# Fitting a nanobody to a streptococcal EndoU domain protein

The target was a bacterial EndoU nuclease domain-containing protein from Streptococcus, possibly a single domain of it: MNEVTNNYSLSSRALEHVFLGEISRAGSPKGYHCNRNLGDENAEVLPDTKAIISGNIFEYMVRSKNTHILKESNRGYSTFFPETWSRQQVLDMIEHSCRLVDPTSGVYICNNILVKIVERNGNIITFYPVRE

The starting binder was a 113-residue nanobody: EVQLVESGGGVVQPGGSLRLSCVASRIISSSNPMAWYRQTPGNQRDWLATIVKGDKTIYADSVKGRFTVSRDNAKNTVYLQMNSLRPEDTALYYCRDQRNGYWGQGTLVTVSS

Predicted starting complex, target first:
């Protein structure tokens, strides 16, 4: 229950960023790393842009769901946790199943995938899968 | 230190509804993220929903469309409205102060015919 939470508090802003995507003041999406299409998302993938990062980890271009404004950072792309994983499984992994492997870059191994976890002042502010 | 007390659990038939409440021992800022979890015996606590600054809400796949988290800052209370309950929703339900990591003691929900 407390492995990651003993060292870090998962911010609820991180949950919005990862599960829904955030919309900037200019209207472009930020984040969005768990594509479940549950109807509450602010962002969506462009399916024709799917590319393999590693194994069952993919990247897609991302746009605002309502305005279709494209993500501006990272060439317009976000990386995504495996599409078979629920939001619950992703959160459970982050809270309980990560081990630090590169302290310089903040990369962890979590259930056999590499995850960048960004923290500030003891709070996780975002997390996303990365290439091996 | 904050103490969180959940209430509103009980026995309900499938398809029914319950509203859970979580009262904090002191005033919690409306920007403070609050969450609901549940636990069945022998399993980890499962995250269900979080309410964040601006009363934005985020839900787990399994409860999206059936559960609604809300809060009433005047009563220092967070709610979980549970609709269309199923037997698999039977669990001990916890509220959590995600800013500070505090847990309540839980309230039991049993969904059975």
């Amino acid at each position: 229950m407390n492995e990651v939470t003993n060292n870090y508090s998962l911010s609820s802003r991180a949950l919005e960023h990862v599960f829904l995507g955030e919309i900037s003041r200019a209207g472009s999406p930020k984040g969005y790393h768990c594509n479940r299409n549950l109807g509450d998302e602010n962002a969506e993938v462009l399916p024709d842009t799917k590319a393999i990062i590693s194994g069952n980890i993919f990247e897609y271009m991302v746009r605002s769901k309502n305005t279709h404004i494209l993500k501006e950072s990272n060439r317009g792309y976000s990386t995504f946790f495996p599409e078979t994983w629920s939001r619950q499984q992703v959160l459970d992994m982050i809270e309980h199943s990560c081990r630090l492997v590169d302290p310089t870059s903040g990369v962890y191994i979590c259930n056999n995938i590499l995850v960048k976890i960004v923290e500030r002042n003891g709070n996780i502010i975002t997390f996303y899968p990365v290439r091996e | 230190e904050v103490q969180l007390v959940e209430s509103g659990g009980g026995v309900v038939q499938p398809g029914g509804s319950l509203r859970l409440s979580c009262v904090a021992s002191r005033i919690i800022s409306s920007s403070n993220p609050m969450a609901w979890y549940r636990q069945t015996p022998g399993n980890q606590r499962d995250w269900l929903a979080t309410i964040v600054k601006g009363d934005k809400t985020i839900y787990a796949d399994s409860v999206k469309g059936r559960f609604t988290v809300s809060r009433d800052n005047a009563k220092n209370t967070v709610y979980l409205q549970m609709n269309s309950l199923r037997p698999e929703d039977t669990a001990l339900y916890y509220c959590r102060d995600q800013r500070n990591g505090y847990w309540g003691q839980g309230t039991l929900v049993t969904v059975s015919s």

The site centred on two helical stretches of the target, one carrying Ser12, Leu15, Glu16, Phe19 and Leu20, the other Arg87, Gln88, Leu91 and Glu95. Loops around Ser9 and Leu38 bordered them. Residues are numbered sequentially along each chain, without an antibody scheme.

Of the nanobody's binding loops, CDR1 and CDR2 initially met the first stretch, while Arg96 in CDR3 paired with the target's Glu95. Framework residues took part too, including Trp47 and Asp61.

All structures and changes in binding described here were computed, not measured. Each variant was built from the best design so far and compared with it.

## CDR1 and CDR2 along the Ser12 helix

With leucine in place of Val52, serine in place of Lys53 and valine in place of Thr57, the nanobody was predicted to be a tighter partner. Val52 had rested against the target's Ser12 alone, whereas the longer leucine also reached Leu15 and Glu16. Lys53 had made no lasting contact, but the backbone of Ser53 hydrogen-bonded to Ser12. Position 57 stayed peripheral, grazing the target's Asp40 instead of Leu20. Fuller coverage of the helix plausibly helped, though no single swap can take the credit. All three were carried forward.

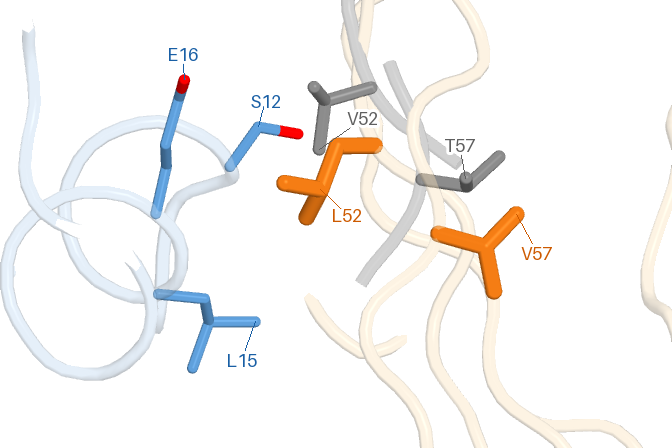
Leucine in place of Val52 and valine in place of Thr57, with old side chains gray, new ones orange, and the target's Ser12, Leu15 and Glu16 blue. Dashes in these pictures mark polar contacts in a single prediction; some don't hold up in repeat predictions, and the text doesn't count them.

When the binder received lysine in place of Pro33, arginine in place of Ser53 and alanine in place of Ile58, predicted binding went down sharply. Pro33 and Ser53 had contacted the target's Ser12, and Ile58 had nestled against its Leu15, Phe19, Leu20 and Arg87. The variant could not be placed reliably on the target, so crowding near Ser12 and lost hydrophobic contact are only possible explanations.

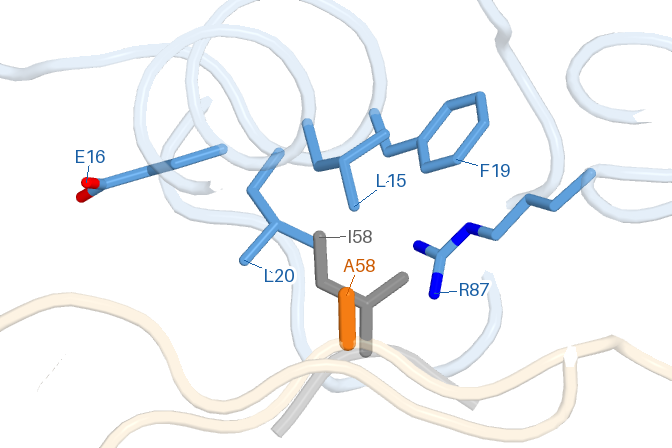
Alanine in place of Ile58, with the target's Leu15, Glu16, Phe19, Leu20 and Arg87.

The modelled affinity with glycine in place of Asn32 trailed that of the best design so far. The asparagine had only brushed the target's Ser12, and glycine made no stable contact, so the contacts explain little. Glycine may have made CDR1 more flexible and costlier to hold in position.

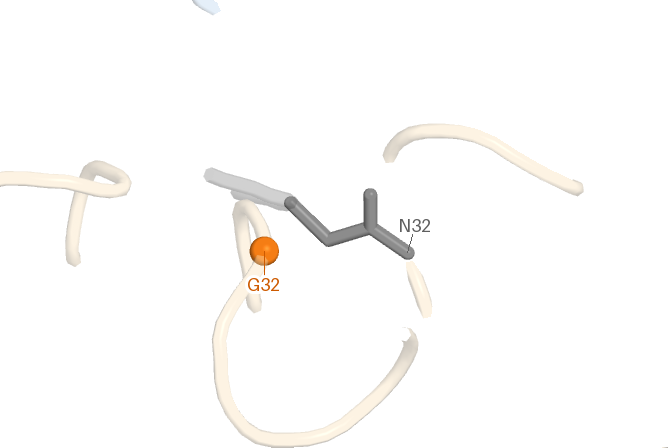
Glycine in place of Asn32, with the earlier binder laid onto the new pose and no target residue near enough to draw.

Arginine in place of Ser31 left predicted binding about where it was. The backbone of Ser31 had hydrogen-bonded to the target's Ser12, while the arginine found no consistent partner. That bond therefore seemed dispensable, but with nothing gained, serine stayed.

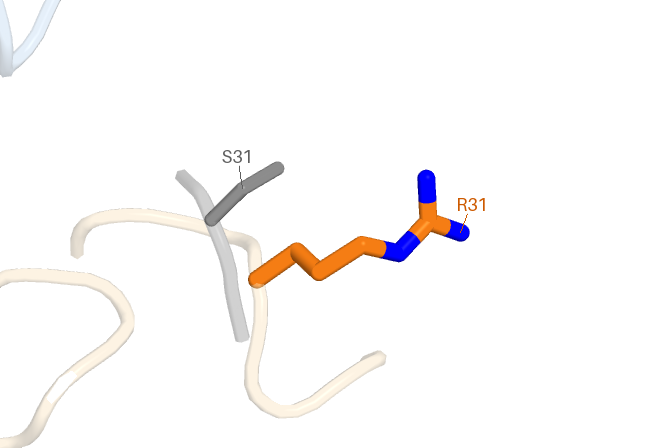
Arginine in place of Ser31, with no target residue within drawing distance.

The computed change in binding for proline in place of Ile58 was a large decrease. Proline still touched the target's Phe19 and Leu20 but lost Leu15 and Arg87. Its compact ring probably covered this hydrophobic patch less well. Proline also restricts the backbone and lacks an amide hydrogen, which may have disturbed the local fold.

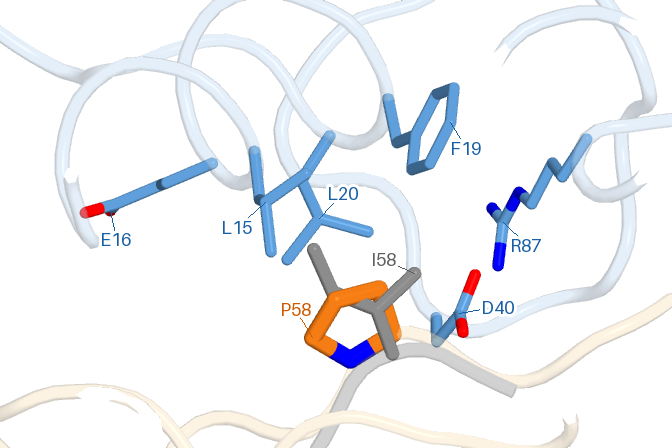
Proline in place of Ile58, with target residues including Leu15, Phe19, Leu20 and Arg87.

With leucine in place of Pro33, glycine in place of Leu52 and threonine in place of Ile58, the nanobody was expected to be a far looser partner. The old residues had together covered the target helix from Ser12 to Leu20, and no trustworthy pose emerged for the new ones. Glycine removes a side chain and threonine is smaller and more polar than isoleucine, so lost packing is a reasonable guess, but the swaps cannot be judged separately.

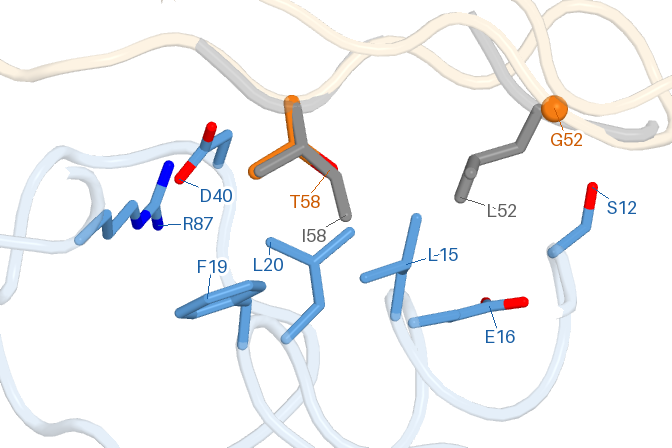
Threonine in place of Ile58 and glycine in place of Leu52, laid onto the earlier design's pose near the target's Ser12, Leu15, Glu16, Phe19 and Leu20.

When arginine was put in place of Val57, modelled binding stayed essentially flat. Both side chains merely skimmed the target's Asp40, so the added positive charge found no salt bridge there. The binder's neighbouring Lys56 gained contact with the target's Glu16, without evident benefit. Valine was retained.

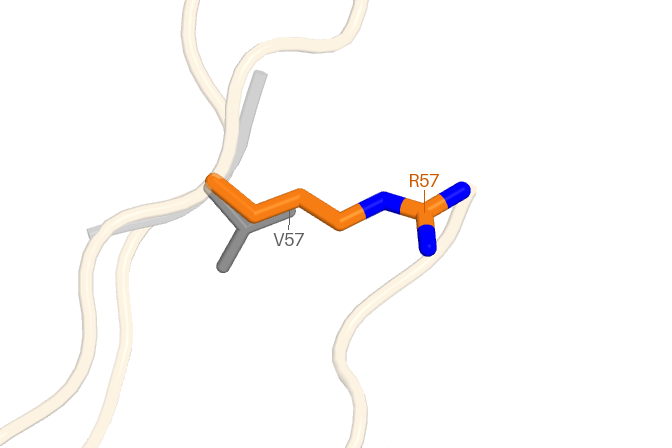
Arginine in place of Val57, with no target residue close enough to appear.

## CDR3, Glu95 and the Ser9 loop

The predicted affinity with asparagine in place of Arg96 fell far behind that of the best design so far. Arginine had formed a salt bridge with the target's Glu95, whereas the shorter, neutral asparagine held on to nothing. This suggested that the charge pair was an important anchor.

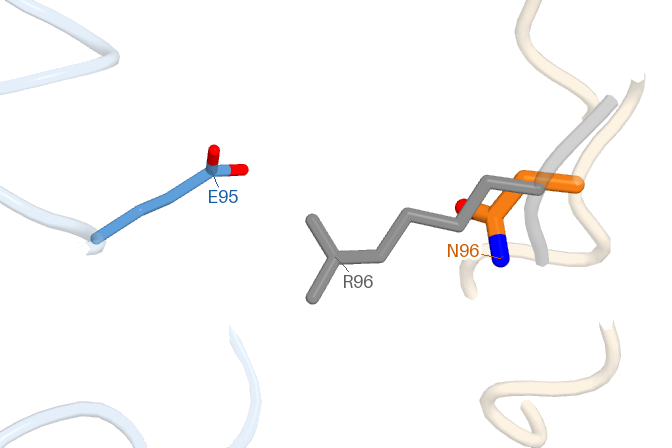
Asparagine in place of Arg96, with the target's Glu95.

Isoleucine in place of Gln98 shifted computed binding unfavorably. The glutamine had lightly touched the target's Leu10, Leu15, Leu91 and Glu95, and isoleucine grazed only Leu10. Elsewhere, the binder's Leu52 lost its contact with the target's Glu16. A flexible, polar side chain may suit this chemically mixed spot better than a branched hydrocarbon.

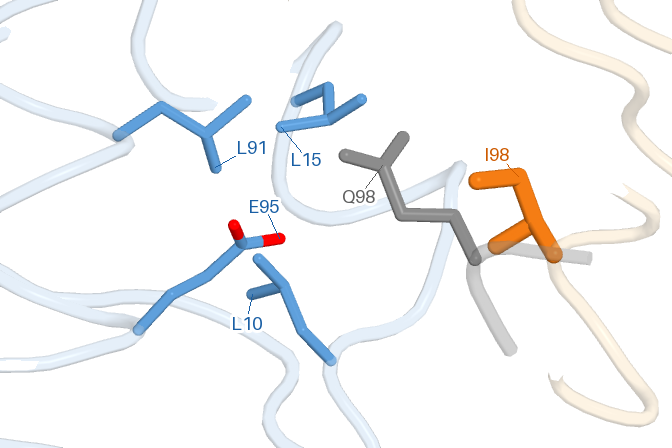
Isoleucine in place of Gln98, with the target's Leu10, Leu15, Leu91 and Glu95.

For histidine in place of Arg99, the predicted change in binding was an increase. Arginine had made only glancing contact with the target's Ser9, Leu10 and Asn123. Histidine settled against Ser9 and hydrogen-bonded to the backbone of Leu10. Its compact ring offers both a flat face and hydrogen-bonding nitrogens, which probably suited this loop. The swap joined the best design so far.

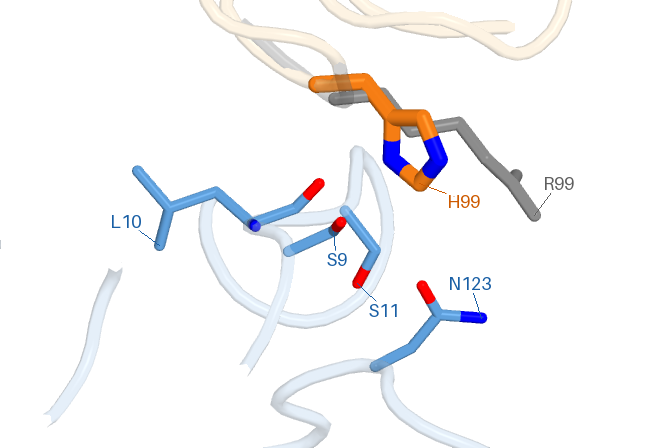
Histidine in place of Arg99, with the target's Ser9, Leu10, Ser11 and Asn123.

Given lysine in place of Arg96, the nanobody was modelled as a more or less unchanged partner. Lysine preserved the salt bridge to the target's Glu95. Together with the asparagine result, this implied that the position needed a long, positively charged side chain, and that either would serve. Arginine remained.

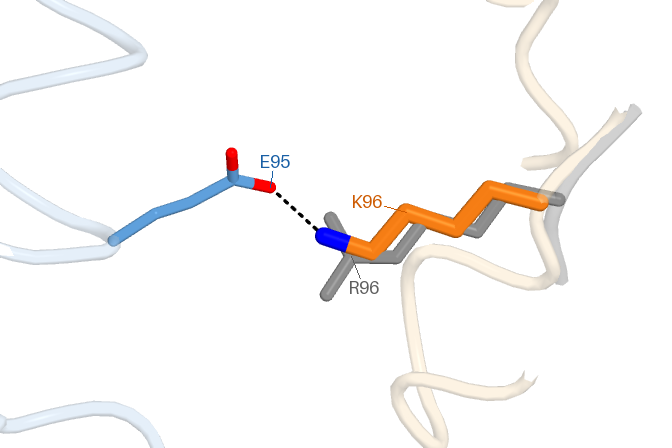
Lysine in place of Arg96, with the target's Glu95.

## Around Glu16, Leu20 and Ser9

When tyrosine was put in place of Lys56, predicted binding dropped steeply. In the best design so far, the lysine had lain against the target's Leu20 and hydrogen-bonded to its Asn42. Tyrosine gave up both and leaned on Glu16 instead. With the target's acidic Glu16 and Asp40 nearby, a flexible, positive side chain may fit better than a bulky neutral ring.

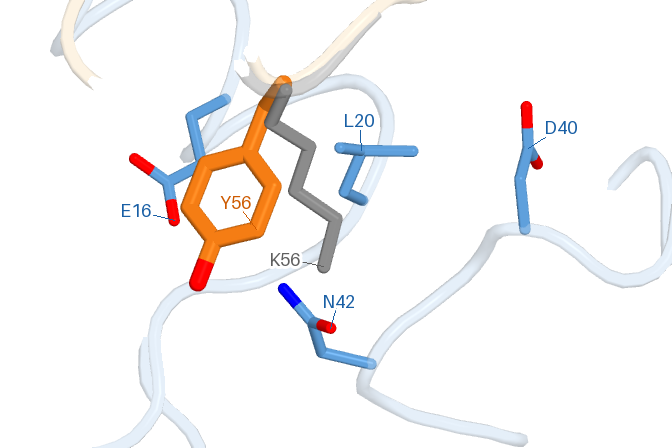
Tyrosine in place of Lys56, with the target's Glu16, Leu20, Asp40 and Asn42.

The affinity computed for lysine in place of His99 fell short of that of the best design so far. The lysine's backbone hydrogen-bonded to the target's Ser9, but the packing against Ser9 and the bond to Leu10 were gone. Like arginine before it, this long, charged side chain seemed to fit the loop less closely than the ring did.

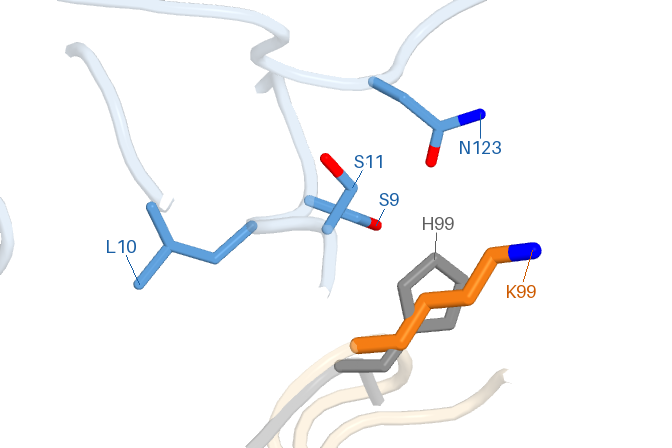
Lysine in place of His99, with the target's Ser9, Leu10, Ser11 and Asn123.

Asparagine in place of Ser53, valine in place of Ile58 and leucine in place of His99 together moved predicted binding downward. Asn53 lost the hydrogen bond to the target's Ser12, and Val58 kept the target's Phe19 and Leu20 but let go of Leu15 and Arg87. Leu99 traded histidine's contacts for a bond from its own backbone to the target's Ser9 and packing against Asn123.

The effects spread further. The binder's Thr50 and Lys64 gained contact with the target's Leu15 and Leu38 respectively, while its Pro33 came away from Ser11 and Leu15. The binder's Asp46 also ended up near the target's Asp92, a like charge. With so much moving, no one swap can be blamed.

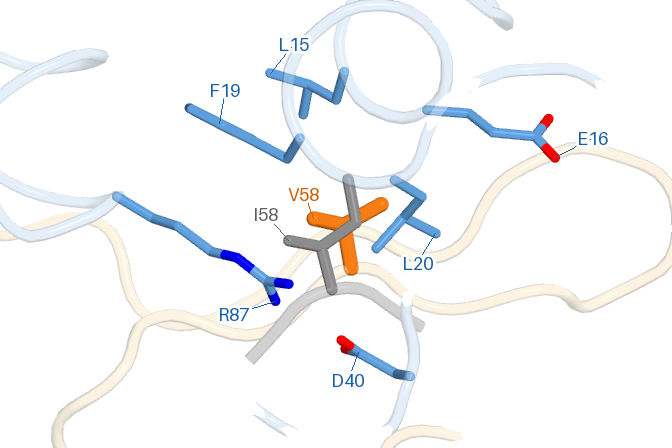
Valine in place of Ile58, with target residues including Leu15, Phe19, Leu20 and Arg87.

The modelled effect of histidine in place of Leu52 was a large decrease in binding. Histidine stayed against the target's Ser12 and hydrogen-bonded to its backbone, but no longer covered Leu15 or Glu16. In CDR1, Ser31 lost its bond to Ser12, and Pro33 lost the target's Ser11 and Leu15. New contacts from the binder's Trp47 to Phe19 and its Ile58 to Glu16 did not compensate. The rigid, polar ring probably upset packing that leucine had supported.

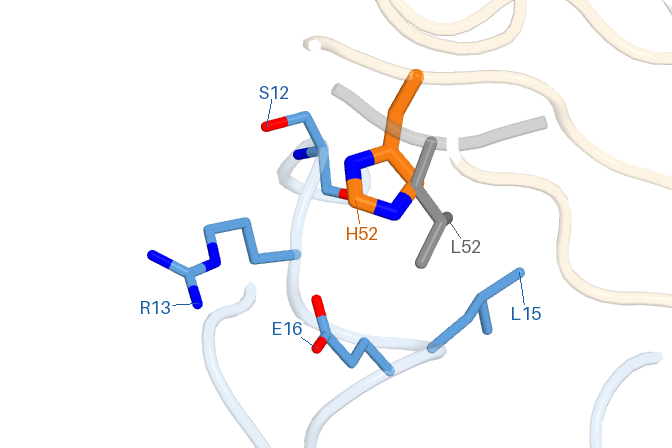
Histidine in place of Leu52, with the target's Ser12, Arg13, Leu15 and Glu16.

## CDR2 beside the Leu38 loop

With arginine in place of Tyr59, the nanobody was predicted to hold the target more tightly. Both residues hydrogen-bonded to the target's Arg87 through their own backbone, but arginine added a bond to the backbone of the target's Leu38. Its long side chain ends in hydrogen-bond donors well suited to an exposed carbonyl, which may explain the gain. Meanwhile the binder's Tyr37 lost a hydrogen bond to the target's Glu95, and its Lys64 lost contact with Asp40. The swap was kept.

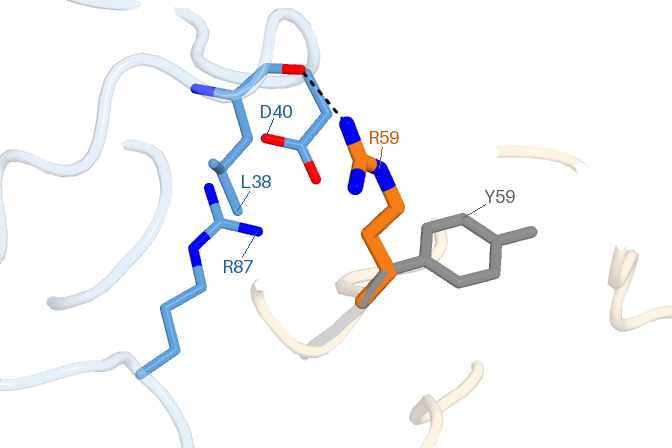
Arginine in place of Tyr59, with the target's Leu38, Asp40 and Arg87.

## The whole interface

The best design overall carried Leu52, Ser53, Val57, Arg59 and His99. It was predicted to bind far better than the starting nanobody, with a confidently modelled interface.

Its sequence was: EVQLVESGGGVVQPGGSLRLSCVASRIISSSNPMAWYRQTPGNQRDWLATILSGDKVIRADSVKGRFTVSRDNAKNTVYLQMNSLRPEDTALYYCRDQHNGYWGQGTLVTVSS

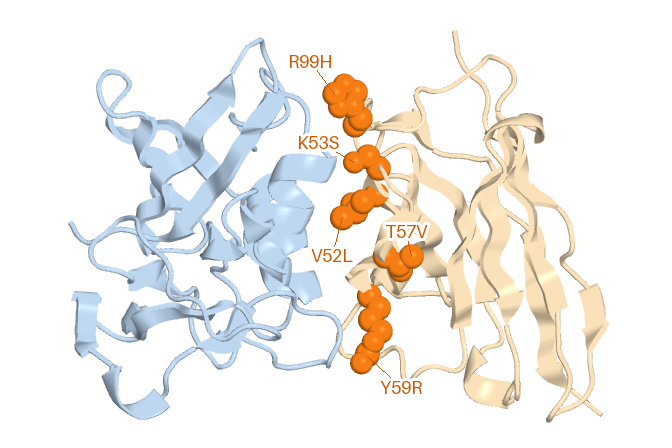
The final complex, with the target pale blue, the binder pale orange and side chains that differ from the start shown as orange spheres.

Against this target, the predictions favored sizeable aliphatic side chains at binder positions 52 and 58, covering the helix around Leu15, Phe19 and Leu20. They favored arginine or lysine at 96, opposite the target's Glu95, and lysine over tyrosine at 56, which paired with the target's Glu16 in the final model. At the edges, they preferred side chains that hydrogen-bonded to the target's loop backbone: histidine at 99 for Leu10, and arginine at 59 for Leu38.

The binder's Asp46, Trp47 and Asp61 contacted the region around the target's Arg87 but were never varied, and Pro33 was changed only alongside other swaps. Binder positions 31 and 57 tolerated arginine without benefit.

The predictions argued against glycine at 32, histidine at 52, proline at 58, isoleucine at 98 and long basic side chains at 99. More broadly, they disfavored swaps that pulled CDR2 off the target's Leu15 or removed the positive charge facing its Glu95.